Designing a minibinder for a cyclic nucleotide-binding domain-containing protein

The target is a cyclic nucleotide-binding domain-containing protein from unclassified Chloroflexota.

Target sequence: MPLSTIERVLFLTAAELFSQIASEDLVPVALVAQEVYFNAGETLIRQGDPGDCLYVIVDGEASINIRGVGAVATRTAKSTIGEMGILSRQPRSADCVALTDLTVLKIDRDDFWELLAEKPPLALGVIKALSQRLDEAVANLQRLSPKAGSR

Starting binder sequence: MSERRRDDEDSIGKAFWLQIVSKRLNNFLEEVENDPNVEDEIAEMIQLMEDVQKESSDDNEGEDIEFIMALLSPLLPVARKRES

Every structure and binding effect described here is computed rather than measured.

Round 1. If E61K and E63R were made in the starting binder, our first template, would they be worth keeping? Prediction: No, binding declines. In the template, Glu61 rests against the target's Leu134 and Ala137, while Glu63 grazes its Gln90. The variant cannot be placed reliably, but turning two acids into bases near the target's Arg133 may cause repulsion.

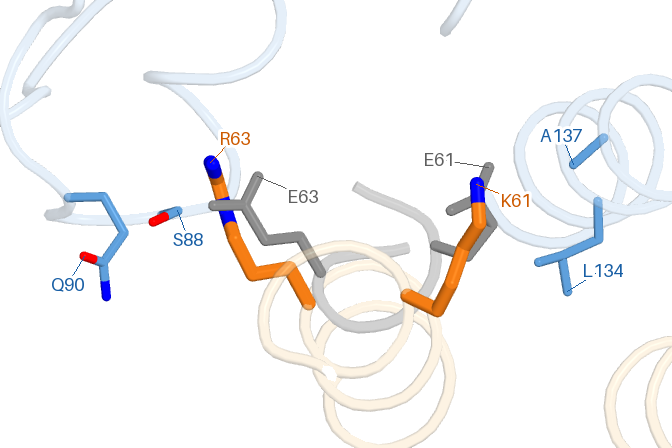
E61K and E63R with target Ser88, Gln90, Leu134 and Ala137; in all close-ups, old side chains are gray, new ones orange and target residues blue. Only one of the repeated predictions is pictured each time, with dashes for its possible hydrogen bonds; the discussion ignores those that don't recur across predictions.

Round 2. Is there any binding benefit from A15S, F67Y and L75I? Prediction: None, the set is a liability. The template's Ala15 meets target Leu141, Phe67 meets Met84, Leu87 and Ser88, and Leu75 meets Leu124. The new pose is uncertain, though hydroxyl groups may be costly additions to these largely nonpolar contacts.

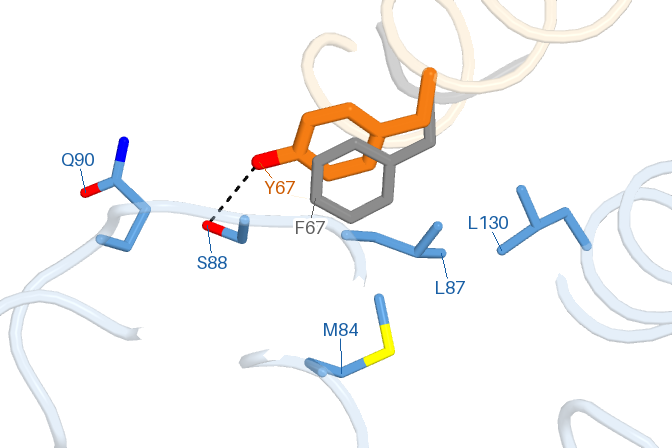
F67Y with target Met84, Leu87, Ser88 and Leu130.

Round 3. Do L29V and I68L improve binding? Prediction: No, they make it much worse. Binder Leu29 and Ile68 both lean on target Ile127, and also reach Lys128 and Leu130, respectively. No dependable pose emerges. Shortening one side chain and reshaping the other may loosen their shared grip.

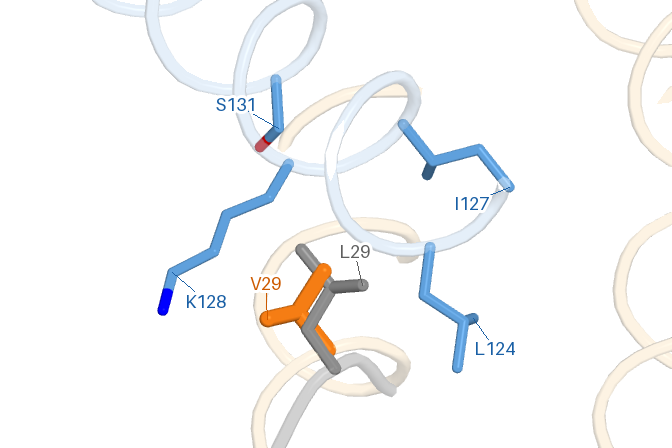
L29V with target Leu124, Ile127, Lys128 and Ser131.

Round 4. Would swapping the template for the L29F, V32Y, P74V variant improve our hit? Prediction: Yes, a large improvement, and it becomes the template. Binder Phe29 keeps target Ile127 and Lys128 and extends to Leu124 and Ser131, while Tyr32 stays on Leu124. Val74 reaches target Ala117, where proline had no stable contact, and may also steady the binder's third helix. Nearby, binder Leu75 gains target Ala123 and Val78 gains Pro120.

Hydrogen bonds from binder Gln19 to target Gln142 and from Asn26 to Ser131 disappear. Broader nonpolar packing probably outweighs them, although no single substitution can take the credit.

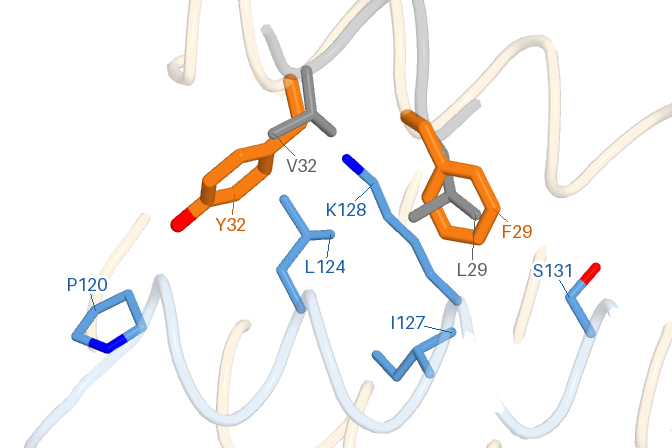
L29F and V32Y with target Leu124, Ile127, Lys128 and Ser131.

Round 5. Is the E3Y, E61D variant a stronger binder than the template, or a weaker one? Prediction: A weaker one. Binder position 3, in a loop, has no lasting target contact either way. Asp61 loses glutamate's contacts with target Leu134 and Ala137, plausibly because it is a carbon shorter.

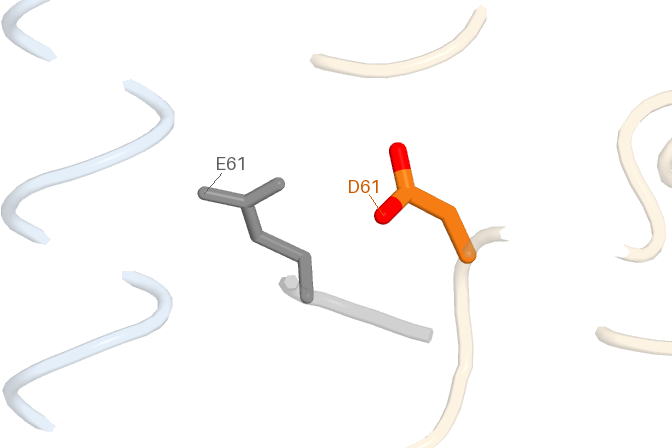
E61D, with the old binder laid onto the new pose and no target residue close enough to draw.

Round 6. Classify the effect of L25K, A70R and L71I on binding as increased, decreased or unchanged. Prediction: Greatly decreased. The template's Leu25 skims target Ile127 and Ser131, Ala70 sits against Trp113, and Leu71 nestles among Leu116, Val126 and Ile127. The variant's placement is unresolved, but two new charges and a differently branched side chain may suit this greasy surface poorly.

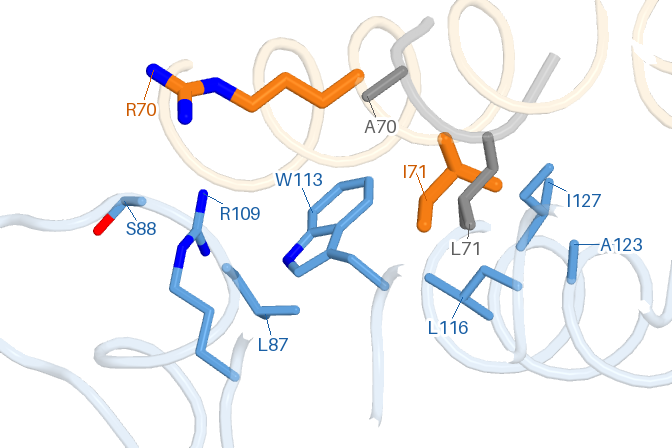
A70R and L71I with target Trp113, Leu116 and Ile127.

Round 7. If K14M, F67W and A70M were adopted, would they be worth keeping? Prediction: No, binding declines sharply. Binder Met14 loses lysine's contact with target Leu141. The template's Phe67 now lies among target Leu87, Trp113, Val126 and Leu130, and Trp67 trades the last two for Ser88, suggesting that the larger ring sits less deeply. Binder Met70 still meets target Trp113, and Asp64 picks up Leu134.

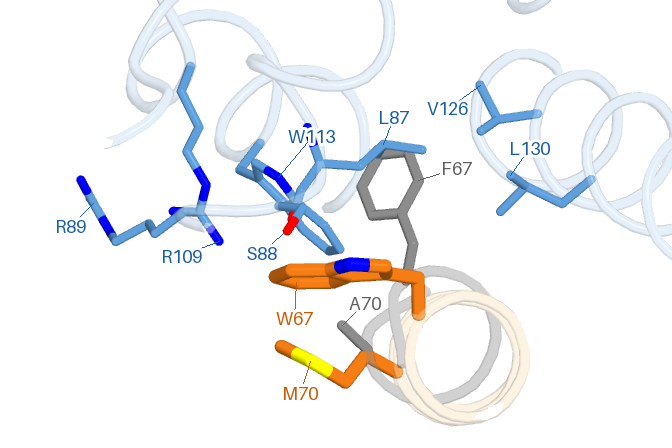
F67W and A70M with target Leu87, Ser88, Trp113, Val126 and Leu130.

Round 8. Is there any binding benefit from I65V and L75F? Prediction: None, they are a serious liability. Binder Val65 keeps target Leu134, which Asp64 also reaches. Phe75 keeps target Pro120 but exchanges Ala123 for Leu124. Such modest shifts do not explain so large a loss.

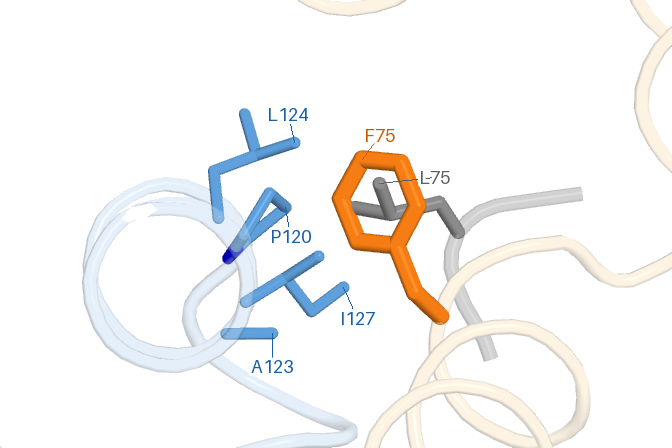
L75F with target Pro120, Ala123 and Leu124.

Round 9. Do L25N, F29W and D64E improve binding? Prediction: No, they make it much worse. The template's Leu25 lies at the edge of target Ile127 and Ser131, beside the broad Phe29 contact, while Asp64 touches target Leu130 and forms a salt bridge with Arg133. Without a trustworthy pose, a polar residue at 25, crowding at 29 and an overlong acid at 64 all remain possible causes.

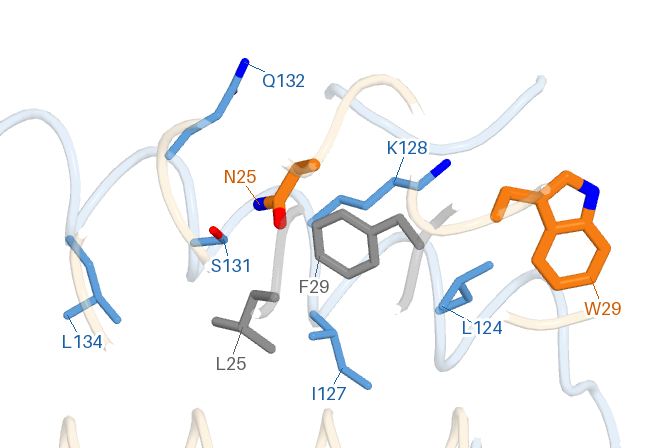
L25N and F29W, laid onto the earlier design's pose, with target Leu124, Ile127, Lys128 and Ser131.

Round 10. Would swapping the template for the E33A, F67Y, A70P variant improve our hit? Prediction: No, a major setback. E33A removes a salt bridge to target Lys128. Binder Tyr67 leaves target Trp113 and Val126 for Met84 and Ser88, and Pro70 stays on Trp113 but may distort its own helix. Binder Lys14 and Glu61 lose their contacts, apparently outweighing new packing by Asp64, Val74 and Leu75.

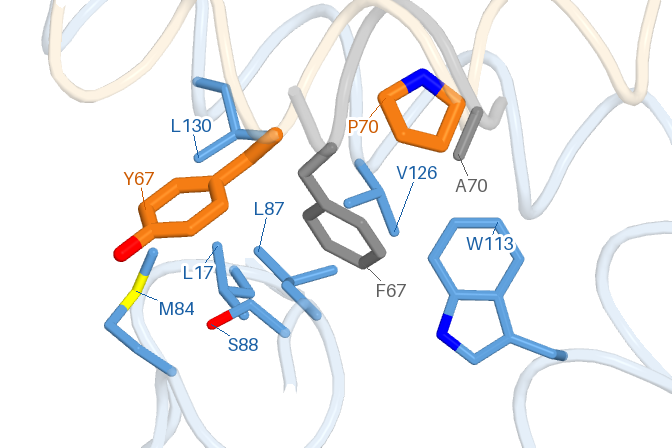
F67Y and A70P with target Met84, Ser88, Trp113 and Val126.

Round 11. Is the F29L, F67Y, L71F variant a stronger binder than the template, or a weaker one? Prediction: A much weaker one. Binder Leu29 gives up target Leu124 and Ser131. Tyr67 hydrogen-bonds to target Ser88 but leaves Trp113, Val126 and Leu130, while Phe71 spreads onto Leu87, Trp113 and Leu130, perhaps competing for the same space. Binder Leu18 also loses target Val138. As in round 4, packing seems to matter more than hydrogen bonds, here including new ones from binder Asn26 to target Ser131 and Asp135.

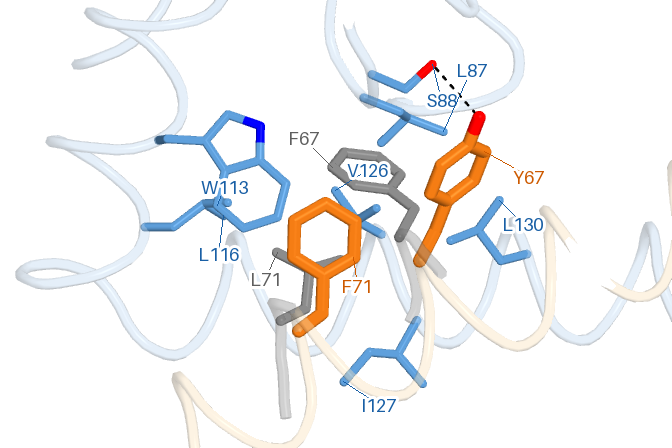
F67Y and L71F with target Leu87, Ser88, Trp113, Val126 and Leu130.

Round 12. Classify the effect of K14I, Q19Y and Y32W on binding as increased, decreased or unchanged. Prediction: Decreased. Like methionine earlier, binder Ile14 misses target Leu141, so lysine's long reach may matter. The bulkier Tyr19 and Trp32 simply keep target Val138 and Leu124, respectively, while binder Leu18 slips off Val138.

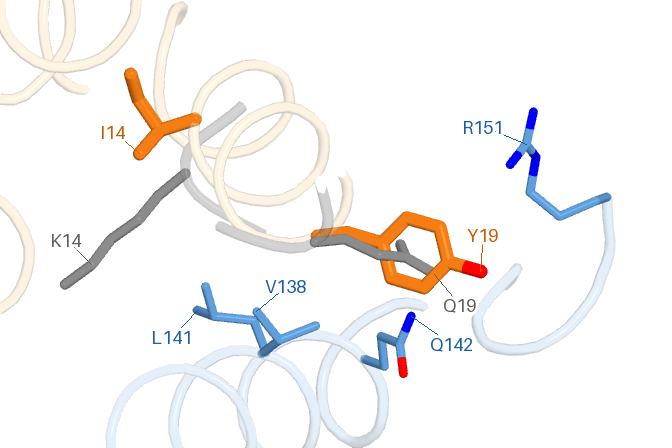
K14I and Q19Y with target Val138, Leu141 and Gln142.

Round 13. If S22N and A70G were adopted, would they be worth keeping? Prediction: No, binding declines steeply. Binder Asn22 keeps serine's hydrogen bond to target Asp135 and adds one to Ser131. However, Gly70 has no side chain to offer target Trp113, and glycine tends to weaken helices, which may explain the drop. Binder Ile65 also loses target Leu134, while Ile68 gains Ile127.

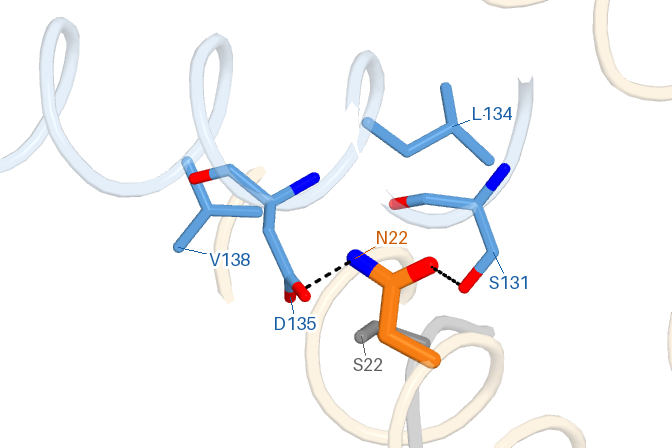
S22N with target Ser131, Leu134 and Asp135.

Round 14. Is there any binding benefit from N27D and E63Q? Prediction: Yes, a benefit, and both substitutions enter the template. Binder position 27 has no persistent target contact before or after. Glu63 brushes target Met84, Leu87 and Gln90, whereas Gln63 brushes only Gln90. The contacts do not explain the gain, though removing a charge beside nonpolar residues could help.

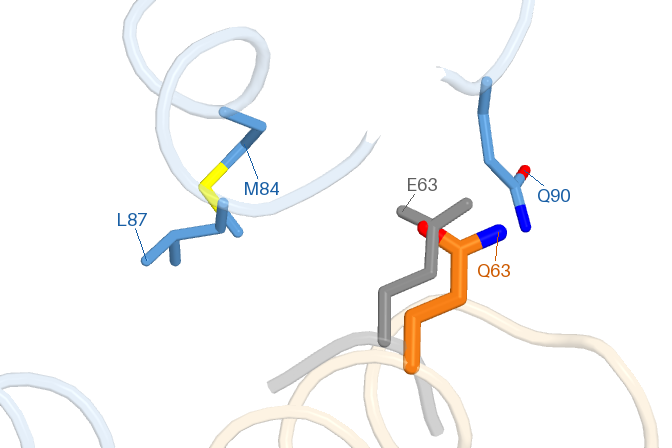
E63Q with target Met84, Leu87 and Gln90.

Round 15. Do E3F and R5E improve binding? Prediction: No, they are roughly neutral, and the template stays. Both lie in a loop near the binder's N-terminus and hold no contact with the target before or after, which probably explains why such different chemistry is tolerated.

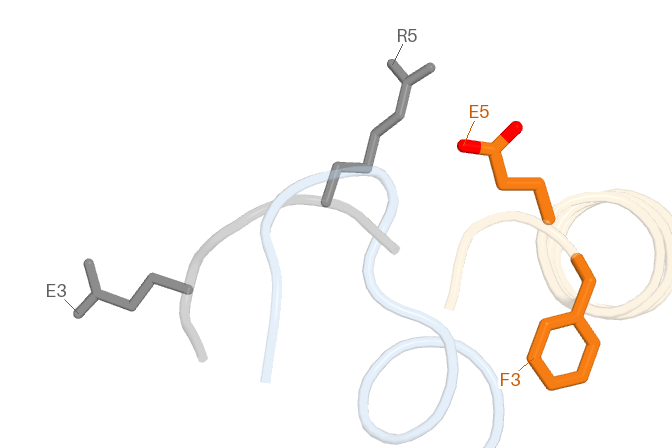
E3F and R5E, with the old binder laid onto the new pose and no target residue close enough to draw.

Round 16. Would swapping the template for the L18F, Q19E variant improve our hit? Prediction: No, a large setback. The template's Leu18 and Gln19 both meet target Val138. Phe18 keeps that contact but Glu19 loses it, and its negative charge may be unwelcome near target Asp135. Binder Phe28 and Leu75 gain target Leu124, evidently without compensating.

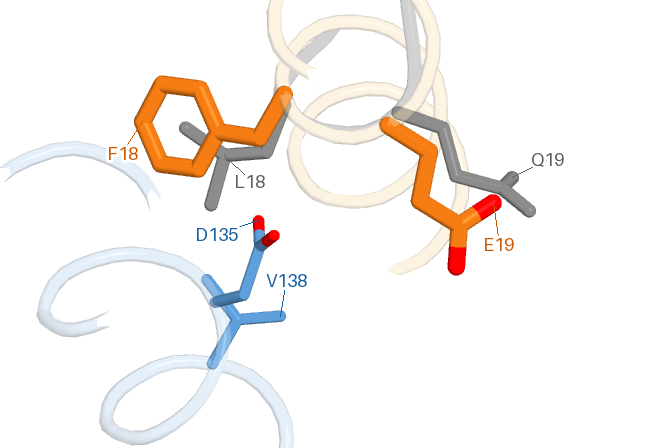
L18F and Q19E, with the old binder laid onto the new pose, beside target Asp135 and Val138.

Round 17. Is the V74F, L75I variant a stronger binder than the template, or a weaker one? Prediction: A weaker one. Binder Phe74 keeps target Ala117 but trades Trp113 for Leu116. Ile75 moves from target Pro120 and Ala123 to Leu124, and Phe29 loses Ser131. The new shapes may nudge the binder out of its best fit.

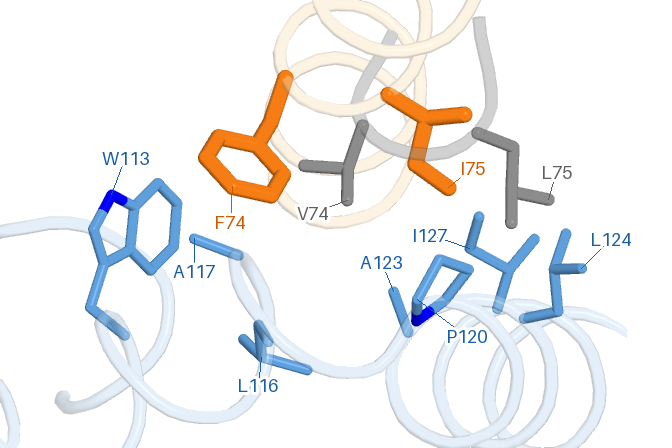
V74F and L75I with target Trp113, Leu116, Ala117, Pro120, Ala123 and Leu124.

Round 18. Classify the effect of D7T, S22V and D40K on binding as increased, decreased or unchanged. Prediction: Increased, and all three are carried forward. Binder Val22 replaces serine's hydrogen bond to target Asp135 with packing against Leu134 and Asp135. Positions 7 and 40 stay clear of the target. Added nonpolar contact is a plausible cause, but the two charge changes could also contribute.

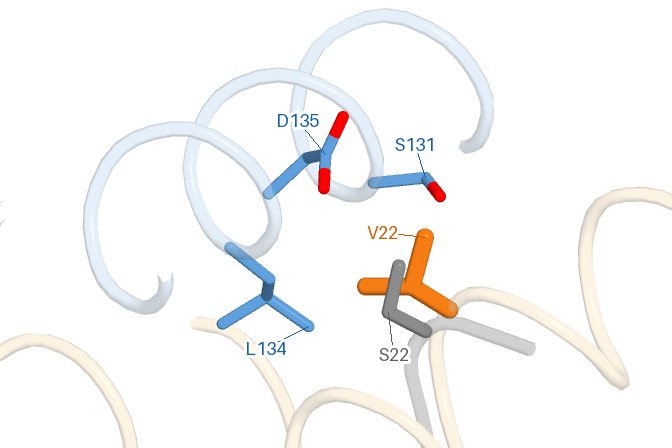
S22V with target Ser131, Leu134 and Asp135.

The best design overall carries D7T, S22V, N27D, L29F, V32Y, D40K, E63Q and P74V. It is predicted to bind far better than the starting binder, with a confidently modelled interface.

Final binder sequence: MSERRRTDEDSIGKAFWLQIVVKRLNDFFEEYENDPNVEKEIAEMIQLMEDVQKESSDDNEGQDIEFIMALLSVLLPVARKRES

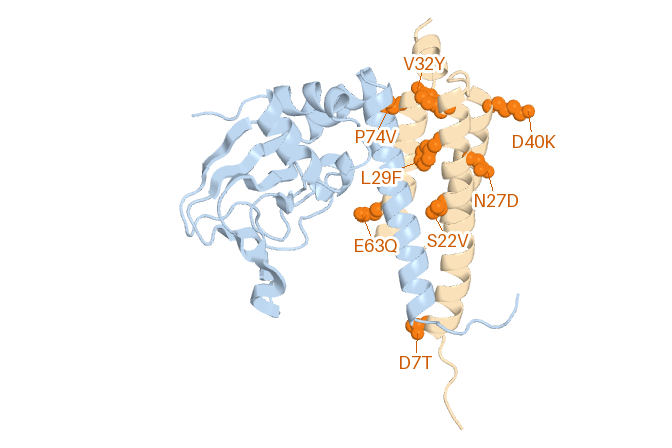
The final complex, with the target pale blue, the binder pale orange and side chains that differ from the start shown as orange spheres.

The predictions favor a binder whose first and third helices cover the target's nonpolar surface from Trp113 to Leu141. Because substitutions came in groups, the preferences at individual positions are inferences.

On the binder's first helix, they favor Phe29 across target Leu124, Ile127, Lys128 and Ser131, with Tyr32 on Leu124 and a small nonpolar Val22 by Leu134. Binder Leu18 and neutral Gln19 cover target Val138, while long Lys14 and small Ala15 meet Leu141.

On the third helix, they favor Phe67 by target Leu87, a small Ala70 on Trp113, and Val74 on Ala117. Aliphatic Ile65, Ile68, Leu71, Leu72 and Leu75 cover target Leu134, Leu130, Ile127, Val126, Leu116 and Pro120. Binder Asp64 supplies the salt bridge to target Arg133, Glu61 has the length to reach Leu134 and Ala137, and neutral Gln63 suits the rim.

The predictions disfavor variants with tryptophan or a shorter side chain at binder position 29, tyrosine or tryptophan at 67, and glycine, proline or long side chains at 70. Polar residues at 25 and reshaped side chains at 71 or 75 also appear only in variants predicted to be weaker. Extra bulk and extra hydrogen bonds seem poor trades when they disturb close nonpolar packing.